Client: The target is a CYTH domain-containing protein from Bacillota: MEIERKFIVSDPPKDLDSYPHSEIEQGYLCMEPVIRIRRLDHEYILTYKSKGLMKRAEHEFPLTKQAYEHLKEKIDGILIYKTRYQIPTSDSLVIELDVFHDDHEGLMMAEVEFPSEEAALDYEGPDWFEDEVTLDPRYQNNNLANR

The starting minibinder is: GNEEILKQIDIMLDILDTLEEVMGADSDEMEKMMDMLAEAEEEIEEDPDSDSEKTKEILEKLEDDFDEFLEDLQNQ

Here is the predicted structure of the unmutated complex.
Amino acid sequence: MEIERKFIVSDPPKDLDSYPHSEIEQGYLCMEPVIRIRRLDHEYILTYKSKGLMKRAEHEFPLTKQAYEHLKEKIDGILIYKTRYQIPTSDSLVIELDVFHDDHEGLMMAEVEFPSEEAALDYEGPDWFEDEVTLDPRYQNNNLANR
Amino acid sequence: GNEEILKQIDIMLDILDTLEEVMGADSDEMEKMMDMLAEAEEEIEEDPDSDSEKTKEILEKLEDDFDEFLEDLQNQ
Repeated sequence: MEIERKFIVSDPPKDLDSYPHSEIEQGYLCMEPVIRIRRLDHEYILTYKSKGLMKRAEHEFPLTKQAYEHLKEKIDGILIYKTRYQIPTSDSLVIELDVFHDDHEGLMMAEVEFPSEEAALDYEGPDWFEDEVTLDPRYQNNNLANR
Repeated sequence: GNEEILKQIDIMLDILDTLEEVMGADSDEMEKMMDMLAEAEEEIEEDPDSDSEKTKEILEKLEDDFDEFLEDLQNQ
């Protein structure tokens, strides 16, 4: 089960490359429920996410490169390219900062995953988090693929 | 409409084929899930003028079963 909150970011911490980060290519076979394929650096992953916005079932399976390339021919919408930075916080949470490229150049979003709904509801982010978009369908990755 | 639902079922079948191939030998549970999807698809195709509300209910049930199957598969 995935529990997360999402925030727009315009002025992130400096020197982002000093944090762990990964290069992501992804596309969607189905927008709702989510069926997504992703290349994470050199790993290939199939993801299923149940319907929902903040709380969703999530299942992940490894793919071979050949399977990924086959499924990529069947994506709906556009491929999304982004760099994901992992920024640790003092409360043991990790901020996943996505810096989008190509079709969404200029967009930056922070995602935080929580161990419980209570932790999610109590969370206050750092000052550089802007508008919360957790419940805004326009900023779900599957809907970003339609643009 | 029914075309979108049929397309989604085709995607689910393609996903199961892919997972079966990547993970090796099939299981009885995988085969049953594939059979359920294929039977639903055939039923919808045989009656293209059928009530779209009924086909949506079929898909919703399939989505629930698919989610449970994937959860079980992930935990193997």

Consultant: Every structure and binding outcome here comes from computation, not from measurement.

Client: The first mutant combines Q8H, E63K and F66W. Binder Q8 rests on target C30, E63 meets target P33 and forms a salt bridge with K51, and F66 lies against target Y48. What happens?

Consultant: The mutant is predicted to diminish binding sharply, and no reliable bound arrangement emerges. Placing lysine opposite target K51 could turn attraction into repulsion, though either new ring might also fit poorly.

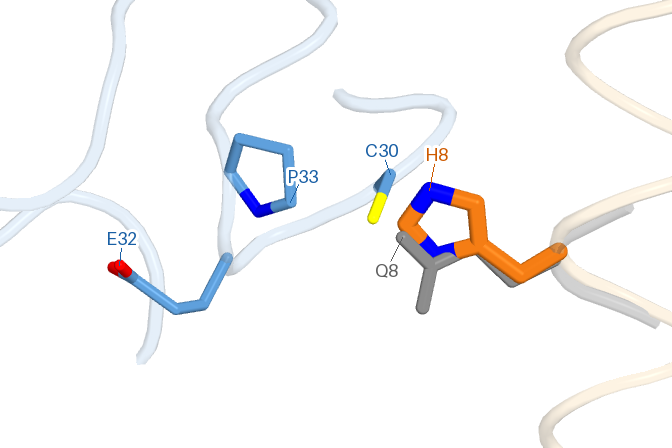
Binder Q8H near target C30, E32 and P33, with the old side chain gray, the new one orange and target residues blue. Here and below, any dashes link polar atoms that lie close in one sampled model; a bond that most other predictions lack is treated as absent in the text.

Client: What about E63D, L70A and Q74F? Besides changing E63, this replaces binder L70, which sits against target Y48, H59 and F61, and Q74, which touches H59 and F61 and hydrogen-bonds to H59 and the target's E60 backbone.

Consultant: Affinity is expected to fall steeply, again without a trustworthy docking. Alanine removes most of a greasy side chain and phenylalanine cannot make glutamine's hydrogen bonds, so either could contribute.

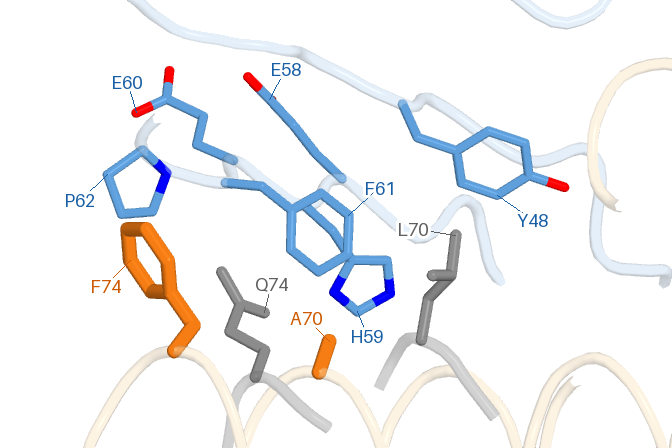
Binder Q74F and L70A beside target Y48, H59, E60 and F61.

Client: Suppose E63D and Q74F come with I15T instead. Binder I15 nestles against target L29 and I35.

Consultant: That is also predicted to diminish binding greatly. The binder docks differently, with F74 against target I35, L46, Y48 and H59. D63 still pairs with target K51, but T15 only grazes L29, C30 and I35. A smaller, polar residue may anchor that hydrophobic patch poorly, although the changed pose clouds the attribution.

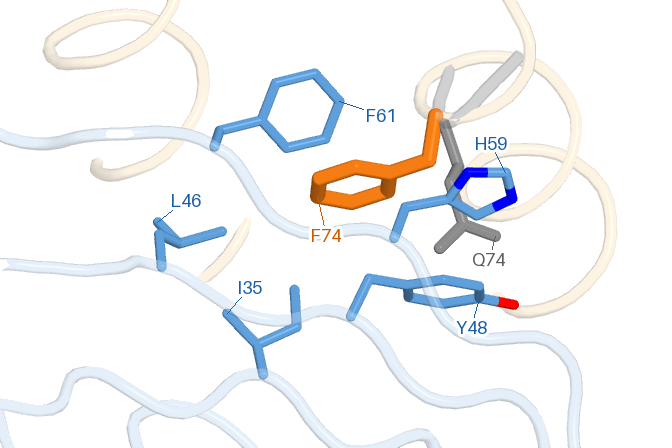
Binder Q74F among target I35, L46, Y48, H59 and F61, with the old binder laid onto the new pose.

Client: Next are L19M and E71L. Binder L19 touches target L46 and F61, while E71 leans on target H59.

Consultant: The pair is expected to reduce affinity substantially. Binder L71 still meets H59, and M19 keeps F61 but loses L46. Branched leucine may fill that space better than flexible methionine, though removing the charge at binder 71 could matter too.

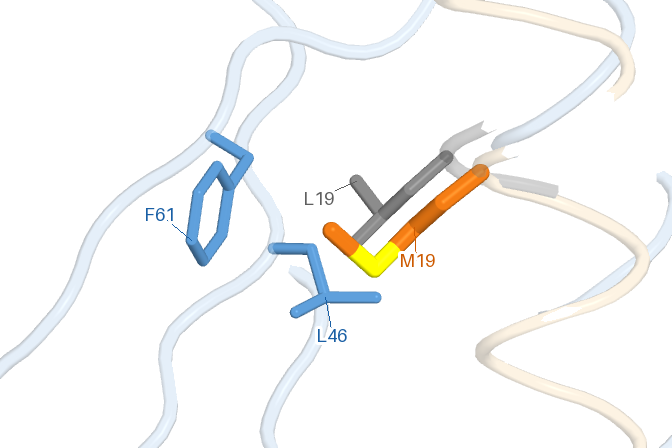
Binder L19M beside target L46 and F61.

Client: And K7R with T18V? Binder K7 has no consistent partner, and T18 just brushes target L63, A67 and L71.

Consultant: This mutant is predicted to boost binding and becomes the baseline. R7 hydrogen-bonds to the backbone of target L29 and K74, V18 settles against target L71, and binder D67 gains a backbone hydrogen bond with target H59. Arginine's broad tip suits backbone carbonyls, while valine replaces a hydroxyl with a methyl beside a leucine. Both are plausible contributors.

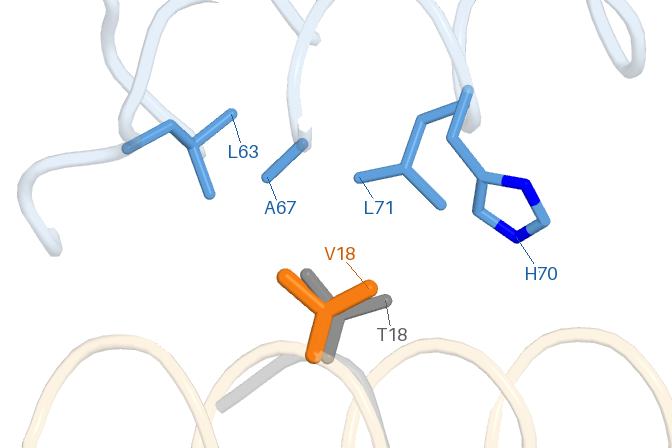
Binder T18V near target L63, A67, H70 and L71.

Client: With those carried forward, how do M23I and L70A fare? Binder M23 now only skims target F61, and L70 still lies against target Y48, H59 and F61.

Consultant: They are expected to reduce affinity severely. I23 reaches target F61 and P62, but A70 retains only H59. Binder Q74 also loses F61, and D67 loses its backbone bond with H59. Alanine probably leaves a hollow among the aromatic rings.

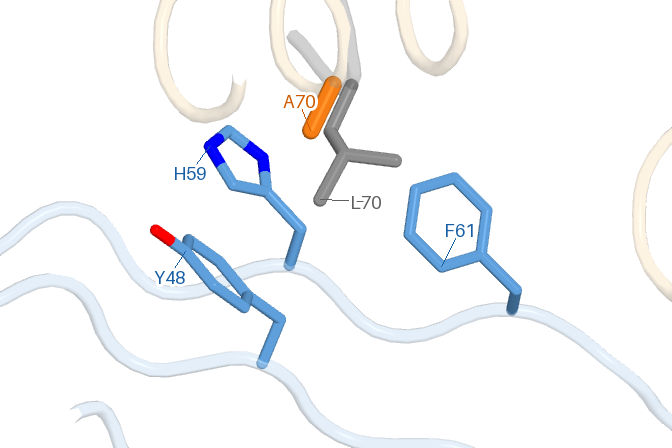
Binder L70A facing target Y48, H59 and F61.

Client: Consider R7Q, L70M and E71D. These replace the binder's arginine at the target's L29 and K74 backbone, its leucine among the rings, and its glutamate on target H59.

Consultant: A large drop in binding is predicted. M70 and D71 keep the same partners, but Q7 finds no lasting contact, and binder D67's backbone bond with H59 disappears. Losing arginine's hydrogen bonds may hurt, although an unchanged set of partners does not guarantee that the other swaps fit equally well.

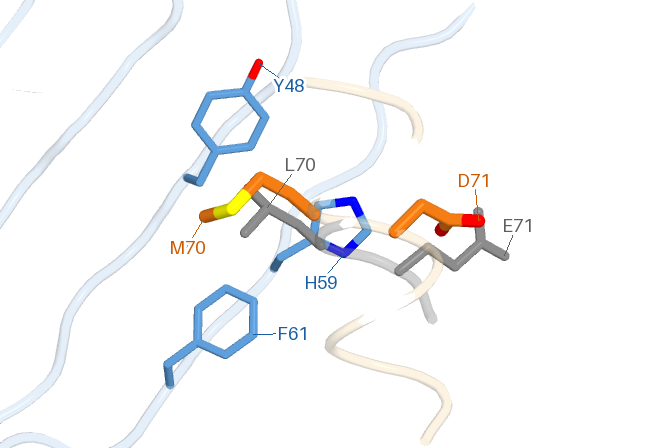
Binder L70M and E71D beside target Y48, H59 and F61.

Client: What of L19M, E63S and E71D? In the baseline, binder L19 touches target L46 and F61, E63 packs and pairs with target K51, and E71 meets target H59.

Consultant: Together they are predicted to diminish binding markedly. M19 again misses L46, S63 gives up the salt bridge and scarcely reaches target Y48, and D71 stays on H59. Binder D67 picks up target S50 but loses its backbone bond with H59, while R7 releases target K74. Several modest losses may be adding up.

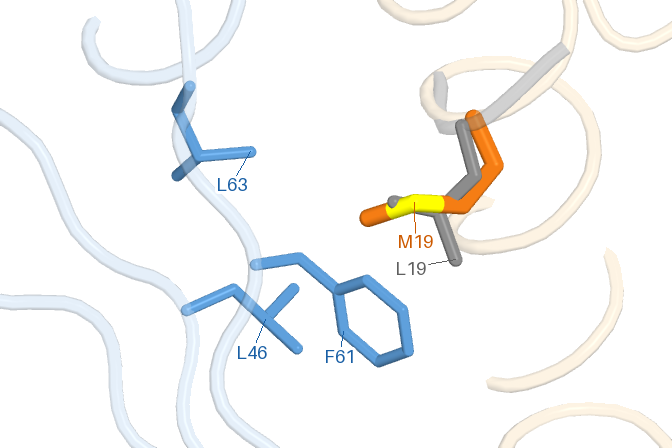
Binder L19M near target L46, F61 and L63.

Client: How about Q8F and I11F? Binder Q8 and I11 rest on target C30 and L29, respectively.

Consultant: Expected affinity falls a long way, and no dependable complex is modelled. Rigid rings one helical turn apart may be too bulky for this surface, but without a reliable structure that remains a guess.

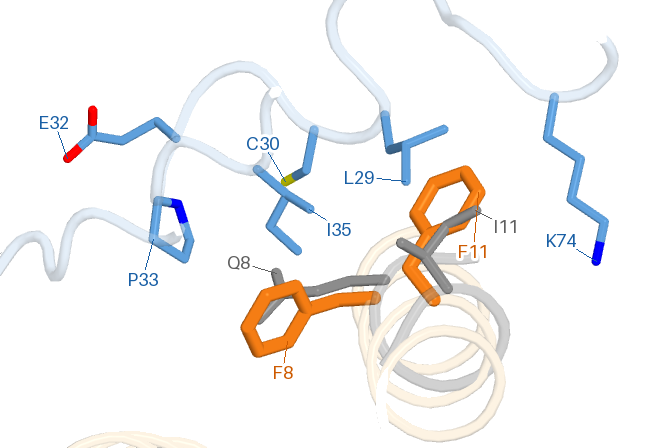
Binder Q8F and I11F near target L29, C30, P33 and I35.

Client: Then come D67T and L73Y. Binder D67 touches target Y48 and hydrogen-bonds with H59, and L73 sits on target F61.

Consultant: This is expected to reduce affinity. T67 hydrogen-bonds to Y48 and touches target S50, leaving H59, while Y73 stays on F61. Binder E63 regains target P33, but L19 slips off target L46. These exchanges do not single out a cause.

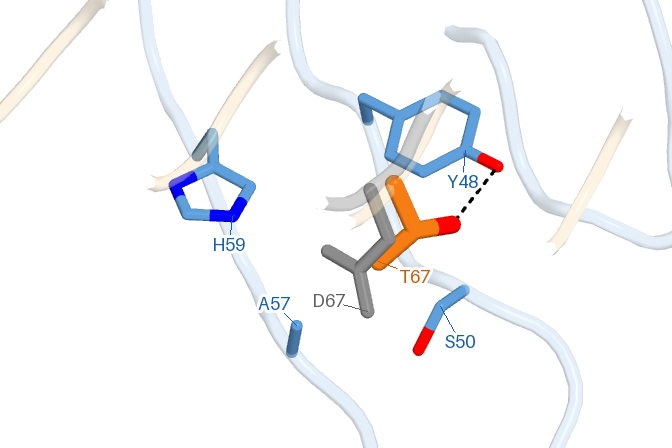
Binder D67T among target Y48, S50, A57 and H59.

Client: What happens with I11R, L59M and L70K? Binder I11 rests on target L29, L59 is at the fringe of target K51, and L70 lies against target Y48, H59 and F61.

Consultant: The mutant is predicted to diminish binding drastically, with no credible bound pose. Arginine and lysine bring charges to hydrophobic contacts, where shedding water is costly. That seems a likelier explanation than the peripheral methionine.

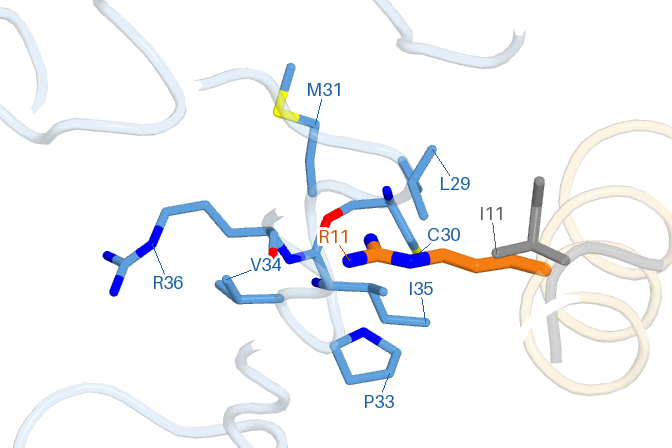
Binder I11R near target L29, C30, P33 and I35, with the mutant laid onto the earlier design's pose.

Client: And E63W with L73I? Binder E63 has its salt bridge to target K51, and L73 touches target F61.

Consultant: Predicted binding is essentially unchanged, so the baseline stays. W63 spreads over target C30, P33 and I35, and I73 keeps F61. Binder R7 trades its bond to target K74 for a salt bridge with D76, L19 loses target L46, and D67 loses its backbone bond with target H59. The new contacts may offset the losses, which suggests that pairing with K51 is replaceable.

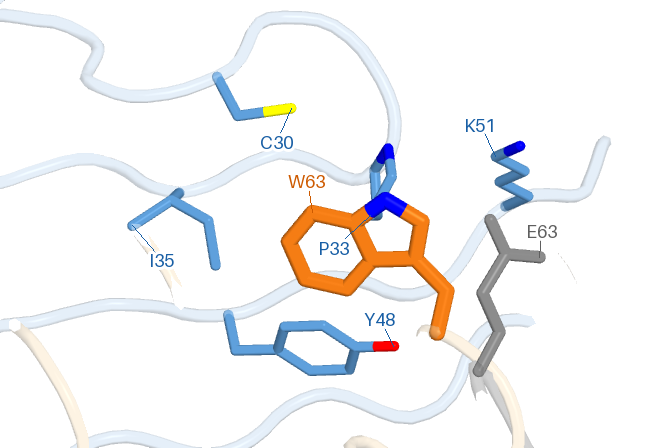
Binder E63W among target C30, P33, I35, Y48 and K51.

Client: Take I15V, E60D and D67E. Binder I15 now touches target L29, I35 and L46, binder E60 has no regular partner, and D67 contacts target Y48 while hydrogen-bonding with H59.

Consultant: These swaps are expected to enhance affinity, and all join the baseline. V15 keeps only L46, D60 remains unengaged, and E67 leaves H59 to pack on and hydrogen-bond with Y48. Binder E63 regains target P33 and packs less on K51, L70 loses target H59, and E4 comes near the like-charged target D76. Glutamate's reach and helical preference may help, but the contacts do not clearly explain the gain. T67 also bonded to Y48, in a mutant that fared worse.

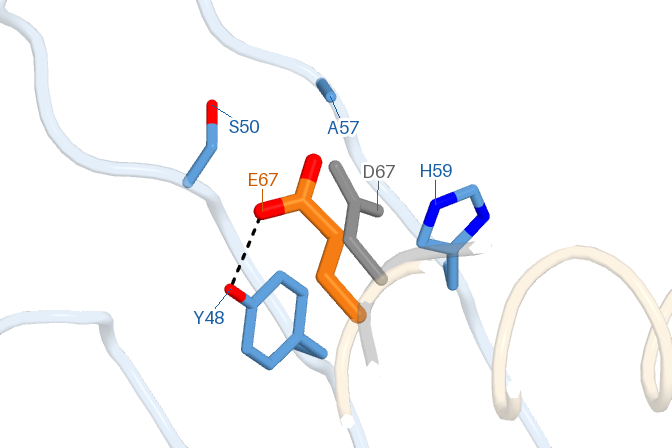
Binder D67E beside target Y48, S50, A57 and H59.

Client: From that baseline, what about M12F, M23Y and D26T? Binder M23 touches target F61, whereas M12 and the loop residue D26 make no steady contact.

Consultant: They are predicted to diminish binding. F12 reaches target I35, Y23 stays on F61, and T26 touches nothing consistently. Binder R7 loses its bond to target K74, V22 leaves target T64, and E4 moves away from target D76. The larger rings may nudge the first helix out of position.

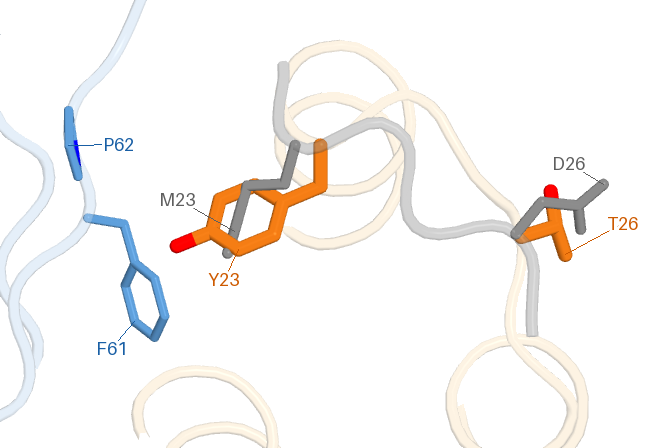
Binder M23Y and D26T with target F61 and P62.

Client: How do L19Q and E63N do? Binder L19 meets target L46 and F61, and E63 touches target P33 and pairs with K51.

Consultant: The combination is expected to reduce affinity. Q19 keeps only F61, and N63 keeps P33 without the salt bridge. Binder V22 and M23 also lose target T64 and F61, respectively. A polar amide probably suits leucine's hydrophobic spot poorly, and asparagine adds no packing to make up for the lost charge.

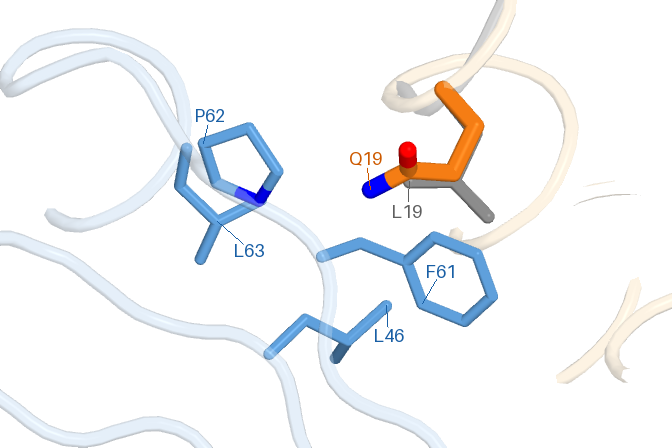
Binder L19Q near target L46, F61, P62 and L63.

Client: What about R7D, Q8M and Q74Y? Binder R7 bonds to the target's L29 and K74 backbone, Q8 rests on target C30, and Q74 touches target F61 and hydrogen-bonds to H59 and the E60 backbone.

Consultant: This mutant is predicted to diminish binding. M8 extends from C30 to target P33, and binder E4 is no longer near target D76. However, D7 has no stable partner, and Y74 lies on target E60 and F61 without hydrogen bonds. The extra packing apparently cannot repay the lost polar anchors.

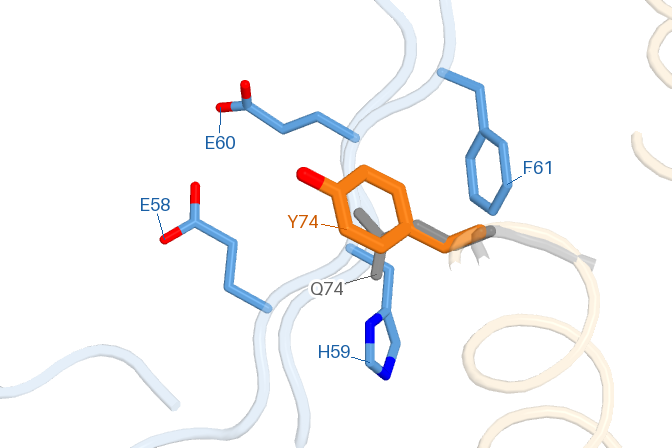
Binder Q74Y beside target E58, H59, E60 and F61.

Client: Which design comes out best overall?

Consultant: The one carrying K7R, I15V, T18V, E60D and D67E, which has a confidently modelled interface and is predicted to bind better than the start: GNEEILRQIDIMLDVLDVLEEVMGADSDEMEKMMDMLAEAEEEIEEDPDSDSEKTKEILDKLEDDFEEFLEDLQNQ

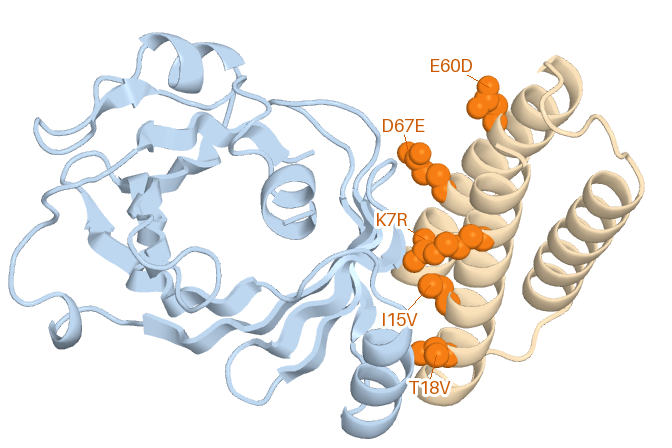
The final complex, with the target pale blue, the binder pale orange and side chains that differ from the start as orange spheres.

Client: So what does this target want from a binder?

Consultant: The predictions favor a hydrophobic face formed by the binder's first and third helices. On the first, I11 covers target L29, V15 and L19 meet L46, and V18 meets L71. On the third, F66 and L70 cover target Y48, while L70 and L73 join L19 and M23 around target F61.

Around that core, they favor polar anchors: binder R7 on the target's L29 and K74 backbone, D14 paired with target K74, E67 on target Y48, and Q74 on target H59 and the E60 backbone. Binder 63 appears to accept either glutamate for target K51 or tryptophan for the patch around P33.

They disfavor replacing binder L19 or L70, putting charged or polar groups at 11 or 15, and placing rings at 8, 11 or 74. Because every mutant combines swaps, these are shared patterns rather than isolated effects.